# Designing a minibinder against a bacterial DUF177 protein

The target is a bacterial DUF177 domain-containing protein, possibly just one domain of it.

Target sequence: MKLLSPYLIKFSGLREGMHIYNYELGNKFFKNFDYYDFLDAKLFAKLELEKQSTLLNLKFTFYGEIEVQCDVSMENFTLDMKTDHSVVVKFKDDIISTDDKVIFLPAASHSIDVSHLIYESIILAVPQKKVHPGIENGSLKSDIVKKLEALKPKKNFKEKTDPRWDKLKDLL

Starting minibinder: SEELPKIQKELYKTRFRLSRILYQLVMRGGDKKVIEELKKIIKELNEIIIELRPIMKIVYRNQ

Predicted complex (target, then binder):
């Protein structure tokens, strides 16, 4: 954990109830977690921390843009990000959870570093396959898109050498 | 054709679980040797995920 000061929340001094924190997240933030899948990032996080007597409820809301490479066309494009994630923080010794909705901290904890939780929440929301919207819905009519469709191999069907597949084209 | 995307998905899940374990060990002041070895394992996993991306792009182009 190397991102400390603004992401470290000393919750023991907070009144019970709702507290709001806002964060701006750029490339430097993700570099600290050795994450380089974004070509660029301009994201904002809103944390709604609800302090209760025995737990914290954390609700993160994320919005902004990331620049990624299209997995089909290899063109760079901007992907809009809008997502949320909730985590319950409980205080109990000798428990570790891999559940994405619950974490356990020591019973004597007085602070929490939310930078790792912010990172994880964003990474969970990134699509595994990233495709330029113009390609997916047919709105991008560039020569590049047509050129890539011409390069797609149909060898799996032709290697079977079965003419029945040609008839299926008419039904689709 | 579905095996590589399936494997990629499992690598992402494993990275998340290891990362969550690391986070909680650090916050508990856990054994420093265990923490450092886990950081090393996560770094190696990230390298594998990165090295897999060019292969995945070939797979996705063929779909």
């Amino acid at each position: 954990m190397k991102l400390l000061s603004p992401y470290l929340i000393k919750f023991s001094g907070l009144r019970e109830g709702m507290h709001i924190y806002n964060y701006e997240l750029g490339n430097k933030f993700f570099k600290n977690f050795d994450y380089y899948d974004f070509l660029d990032a301009k994201l904002f996080a809103k944390l709604e921390l609800e302090k209760q007597s025995t737990l914290l409820n954390l609700k993160f809301t994320f919005y902004g843009e990331i620049e990624v490479q299209c997995d089909v066309s290899m063109e760079n494009f901007t992907l809009d990000m809008k997502t949320d994630h909730s985590v319950v923080v409980k205080f109990k010794d000798d428990i570790i959870s891999t559940d994405d909705k619950v974490i356990f901290l020591p019973a004597a904890s007085h602070s929490i570093d939310v930078s790792h939780l912010i990172y994880e929440s964003i990474i969970l929301a990134v699509p595994q396959k990233k495709v330029h919207p113009g390609i997916e819905n047919g709105s991008l009519k560039s020569d590049i898109v047509k050129k890539l469709e011409a390069l797609k191999p149909k060898k799996n069907f032709k290697e079977k050498t079965d003419p029945r597949w040609d008839k299926l084209k008419d039904l689709l | 054709s579905e095996e590589l995307p399936k494997i990629q998905k499992e690598l992402y899940k494993t990275r998340f679980r290891l990362s969550r374990i690391l986070y909680q060990l650090v916050m508990r002041g856990g054994d420093k040797k265990v923490i450092e070895e886990l950081k090393k394992i996560i770094k190696e996993l990230n390298e594998i995920i990165i090295e897999l991306r060019p292969i995945m792009k070939i797979v996705y182009r063929n779909q």

All structures and outcomes here are computed rather than measured, with each effect judged by comparing predicted interfaces.

## 1. What happens when two arginines are replaced?

With R17->E/R53->W, the binder ranks about level with the starting design, which remains the baseline. In the first helix, R17 rests against target T98, whereas E17 finds no steady partner. In the second, W53 gives up salt bridges to target D37 and D71 and simply leans on D37, but it also removes a positive charge near target K130. The pose shifts and binder R15 pairs with D37, so gains and losses may cancel.

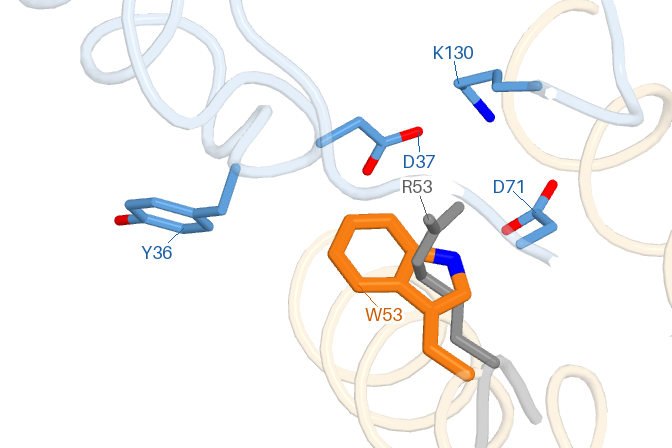
R53->W beside target D37, D71 and K130, with the old side chain gray, the new one orange and target residues blue. Only one of the repeated predictions is pictured each time, with dashes for its possible hydrogen bonds; the discussion ignores those that don't recur across predictions.

## 2. What do two lysines and an aspartate do?

R17->K/Q24->D/R61->K ranks lower and is dropped. The variant cannot be placed reliably on the target, so its contacts are unknown. In the baseline, R17 touches target T98, R61 touches V72, and Q24 lies against I96 while hydrogen bonding to the backbone of S97 and F104. Aspartate is shorter than glutamine and cannot donate such bonds, but this round does not separate the three replacements.

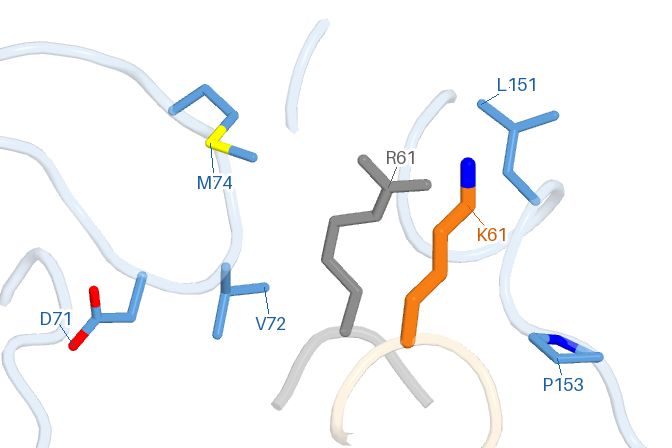
R61->K near target D71, V72 and M74, with the variant laid onto the baseline pose.

## 3. Can histidine stand in for glutamine 24?

Q24->H is predicted to bind worse, and the baseline stands. This replacement alone is enough to leave the pose uncertain. Histidine can form hydrogen bonds, but its rigid ring probably cannot meet the backbone of target S97 and F104 as glutamine's flexible amide does.

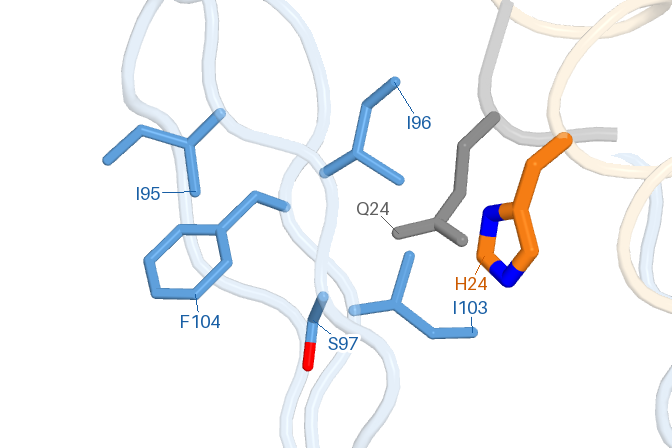
Q24->H among target I96, S97, I103 and F104.

## 4. Does it matter which basic residue sits at 61?

R61->K alone leaves the ranking essentially unchanged and is not kept. Lysine only grazes target V72, where arginine makes fuller contact, while binder K57 settles against target Q69. This suggests that the loss in round 2 owes more to the other replacements.

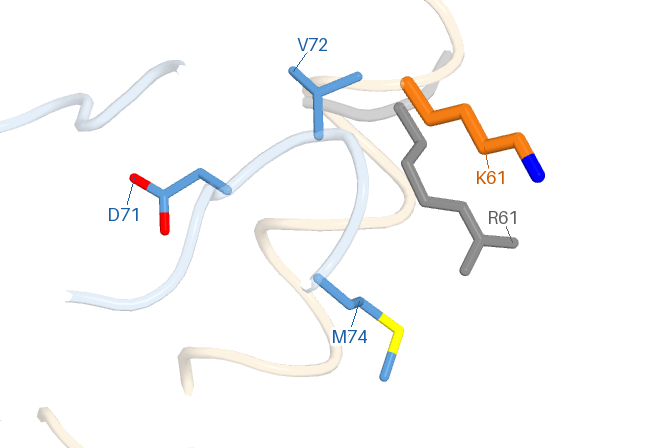
R61->K beside target D71, V72 and M74.

## 5. What comes of changing positions 11 and 19?

L11->Q/S19->M is predicted to stabilize the complex and becomes the baseline. Position 11 has no steady target contact either way. S19 hydrogen bonds to target H116 and E120, while M19 lies against H116 instead.

The pose shifts: binder P5 and Q8 lose hydrogen bonds to target Q128, but K9 and K13 reach L124, and Y12 reaches I123. More nonpolar contact along this target helix is a plausible reason for the gain, though neither replacement is tested alone.

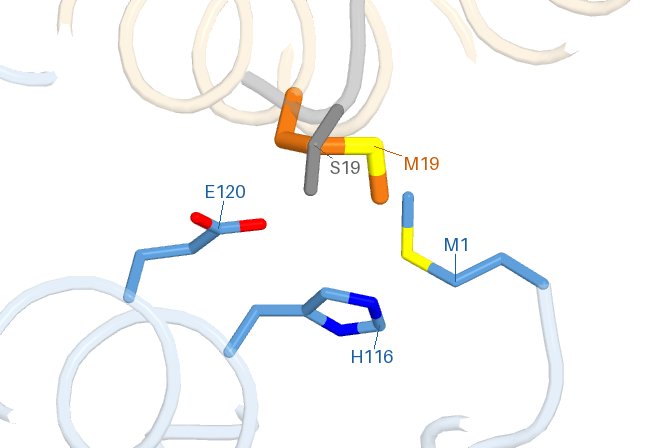
S19->M near target M1, H116 and E120.

## 6. How does valine fare at position 24?

Q24->V ranks far lower and is discarded. Q24 fits against target I96 and I103 and bonds to the backbone of S97 and F104, whereas V24 merely brushes I96 and F104. Valine is short and has no polar group. Taken with the histidine result, this suggests that the site needs both glutamine's reach and its hydrogen-bonding geometry.

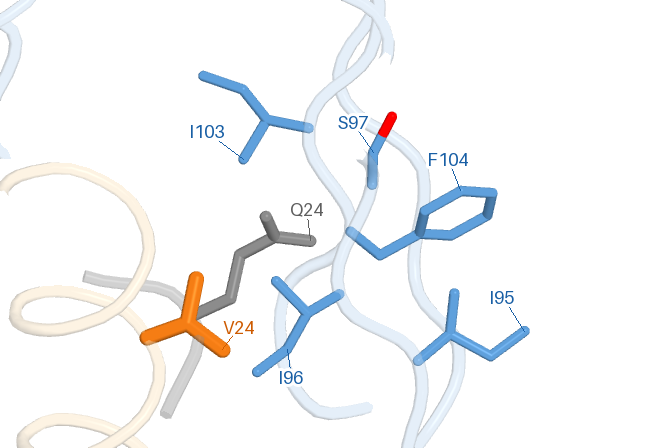
Q24->V among target I96, S97, I103 and F104.

## 7. Arginine or methionine at position 28?

R28->M is predicted to bind better and is carried forward. Near the end of the first helix, R28 hydrogen bonds to the backbone of target D93 and I95 and touches I96. M28 forgoes those bonds and lies against D94 and I96. Methionine may cover this loop without the cost of stripping water from a charged group, although binder L22 and Y23 lose contact with target M1.

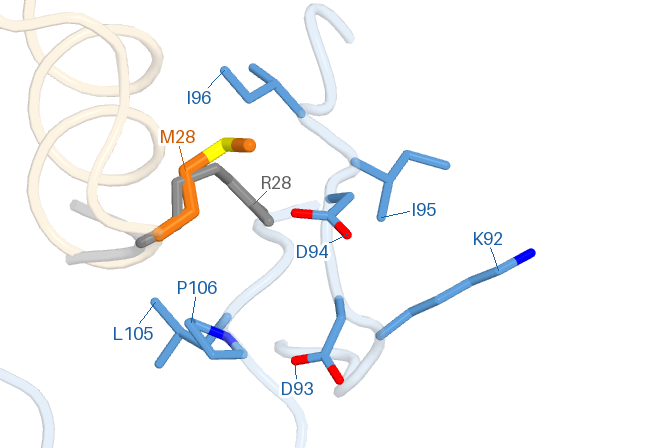
R28->M beside the target stretch from K92 to I96, with L105 and P106.

## 8. What if position 15 is trimmed to alanine?

R15->A makes no clear difference to the ranking, so the baseline is unchanged. The salt bridge to target E120 disappears, and alanine contacts nothing steadily. Meanwhile, binder F16 moves from target H85 and L117 to Y119, I123 and L124. Either the salt bridge contributes little or this rearrangement compensates for it.

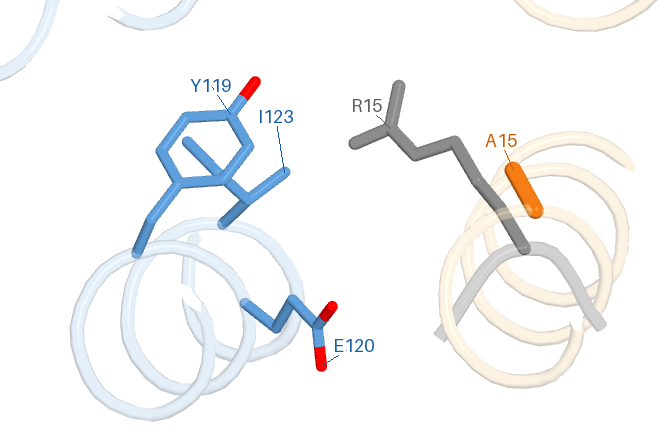
R15->A near target Y119, E120 and I123.

## 9. What follows from replacing two aromatics and the last residue?

F16->L/Y23->Q/Q63->K is predicted to destabilize the complex severely and is not kept. No dependable pose emerges. In the baseline, F16 contacts target H85, L117, E120 and S121. Y23 covers L105, I112 and D113 and bonds to the D113 backbone, while Q63 bonds to K129. Losing both rings probably removes much buried surface, but K63 could also repel K129, and the effects cannot be separated.

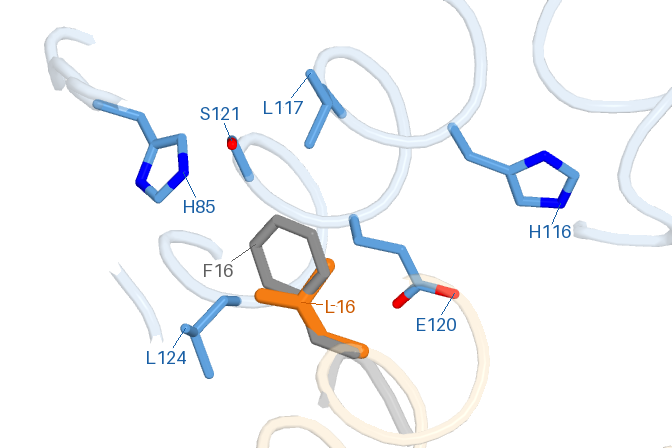
F16->L near target H85, L117, E120 and S121, with the variant laid onto the baseline pose.

## 10. How does lysine compare with arginine at 15?

R15->K ranks higher, giving a new baseline. Lysine trades the salt bridge with target E120 for a hydrogen bond to Y119. The pose shifts, binder K9 and K13 loosen from target L124, and F16 settles against Y119, I123 and L124. Alanine produces a similar F16 move without a gain, so the bond to Y119 may be what makes the difference.

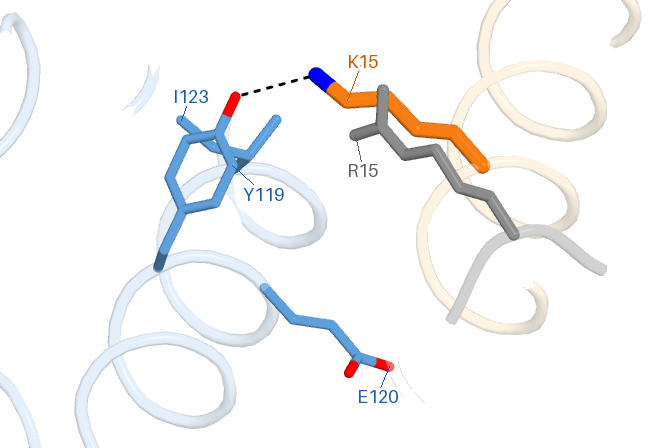
R15->K beside target Y119, E120 and I123.

## 11. What does one replacement in each helix do?

With Y12->L/K39->E, predicted binding is about the same, and the pair is set aside. L12 keeps tyrosine's contact with target I123 but loses Q128. E39 hydrogen bonds to the backbone of target M1, which K39 hardly reaches. Binder K9 also gains a bond to the L124 backbone and Y23 meets L3, yet these additions bring no clear benefit.

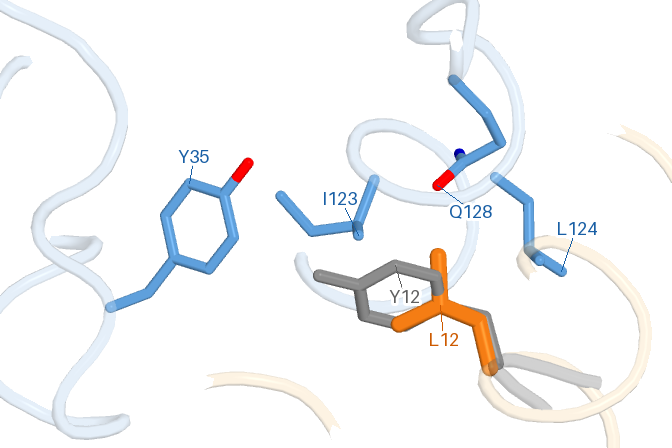
Y12->L near target Y35, I123, L124 and Q128.

## 12. What about less polar residues at the edges?

Q11->A/K13->L/Q63->Y is predicted to bind worse, so the baseline holds. Position 11 still has no steady partner, L13 makes fuller contact with target L124 than lysine does, and Y63 skims K129 just as glutamine does. Elsewhere, binder Y12 loses target Q128 and K57 loses D71, while K9 gains Q128 and R17 pairs with D100. These mixed changes do not clearly explain the drop.

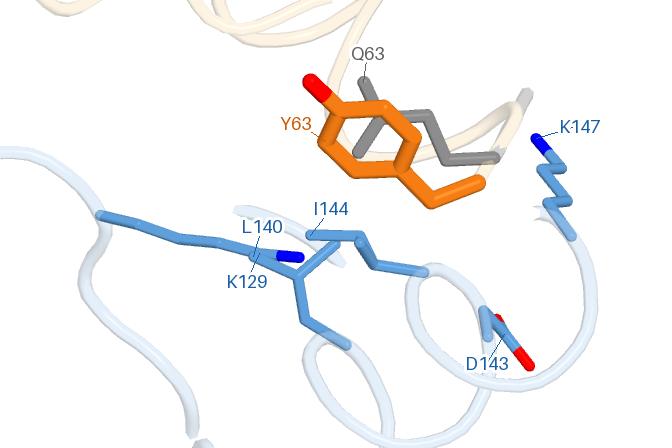
Q63->Y near target K129, L140, D143, I144 and K147.

## 13. Does a ring at position 52 change anything?

L52->F ranks much like the baseline and is not adopted. Neither side chain on the second helix touches the target steadily, so the added bulk seems to have nothing to act on. Binder Q8 loses contact with target Q128 at no evident cost.

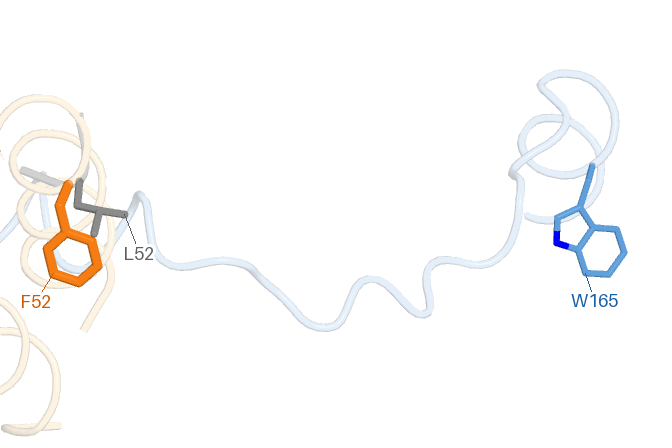
L52->F with target W165.

## 14. How does histidine do at position 8?

Q8->H leaves the predicted stability about where it is, and the baseline stays. Q8 rests against target Q128, while H8 makes only glancing contact. Binder K9 moves onto Q128 as Y12 leaves it, which looks like an even exchange.

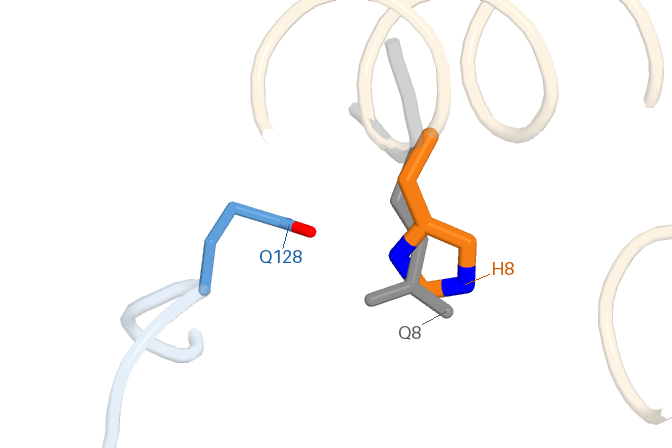
Q8->H beside target Q128.

## 15. What do three replacements along the first helix do?

Q8->E/F16->Q/M27->L ranks far below the baseline and is dropped. E8 scarcely reaches target Q128, and L27 preserves methionine's contact with L105. F16 spans Y119, E120, I123 and L124, but Q16 retains only L124. The pose shifts, separating binder Y12 from target I123, K15 from Y119 and M19 from F33. Putting a polar amide on this largely nonpolar patch is the likeliest cause, though it is not isolated.

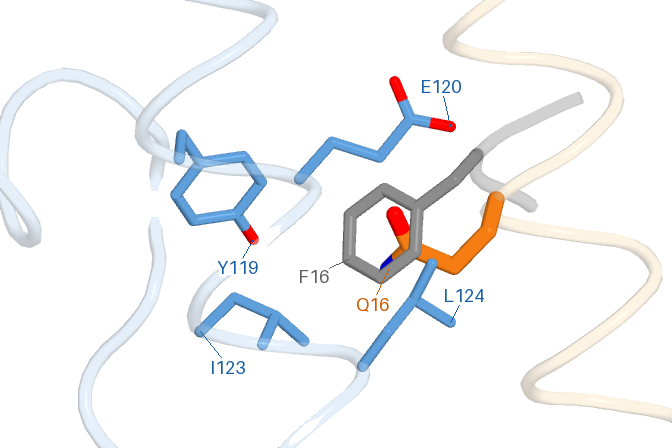
F16->Q against target Y119, E120, I123 and L124.

## 16. What happens when rounds 11 and 14 are combined?

Q8->H/Y12->L/K39->E is predicted to stabilize the complex and becomes the baseline. As in round 11, L12 contacts target I123, E39 bonds to the M1 backbone, and K9 bonds to the L124 backbone. Now H8 also hydrogen bonds to Q128, with K9 alongside. Perhaps the smaller leucine leaves room for histidine to engage Q128. The gain belongs to the combination, since neither part ranks higher alone.

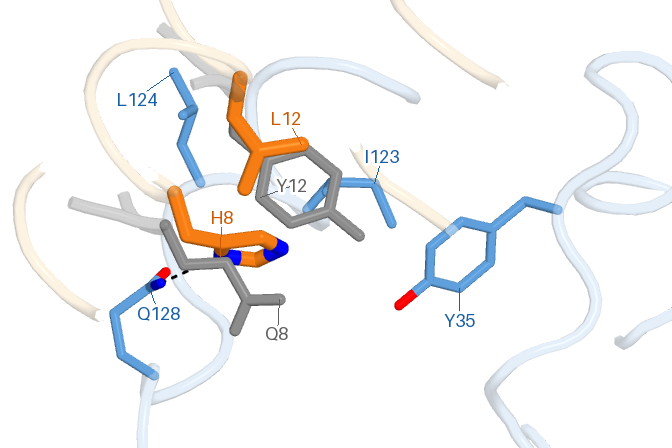
Y12->L and Q8->H near target Y35, I123, L124 and Q128.

## What does this target want from a binder?

The best design comes from round 16 and ranks far above the start, with a confidently predicted interface. It carries Q8->H/L11->Q/Y12->L/R15->K/S19->M/R28->M/K39->E.

Final sequence: SEELPKIHKEQLKTKFRLMRILYQLVMMGGDKKVIEELEKIIKELNEIIIELRPIMKIVYRNQ

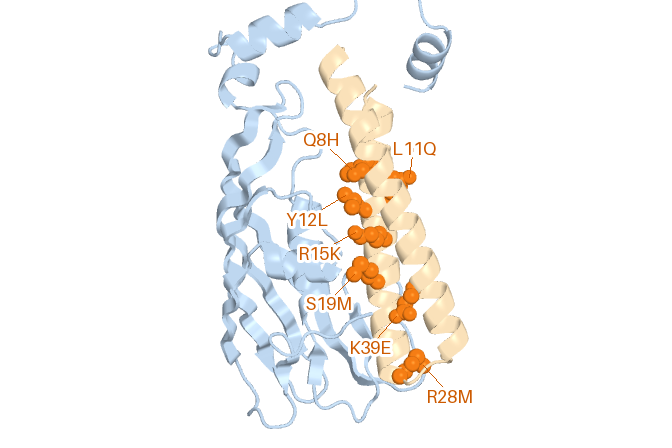
The final complex, with the target pale blue, the binder pale orange and side chains that differ from the start as orange spheres.

The predictions favor a first helix that combines nonpolar coverage with well-placed hydrogen bonds. The clearest requirement is glutamine at binder position 24, bonding to the backbone of target S97 and F104. Aromatics at 16 and 23 also appear important, though they are only changed alongside other residues: F16 covers target Y119, I123 and L124, and Y23 spans L105, I112 and H116.

Around this core, the predictions favor methionine at 28 against target I96 and lysine at 15 toward Y119. M19, introduced with Q11, lies against target F33 and Y119, while H8, L12 and E39 help as a set. Binder R20 keeps a salt bridge to target E120, but is never varied. On the second helix, R53, K57, Y60 and R61 meet target D37, Q69, D71 and V72, and the replacements tried at 53 and 61 can be tolerated.

The predictions argue against replacing Q24 or shrinking the two aromatics, and offer no reward for extra bulk at 52, which makes no steady target contact.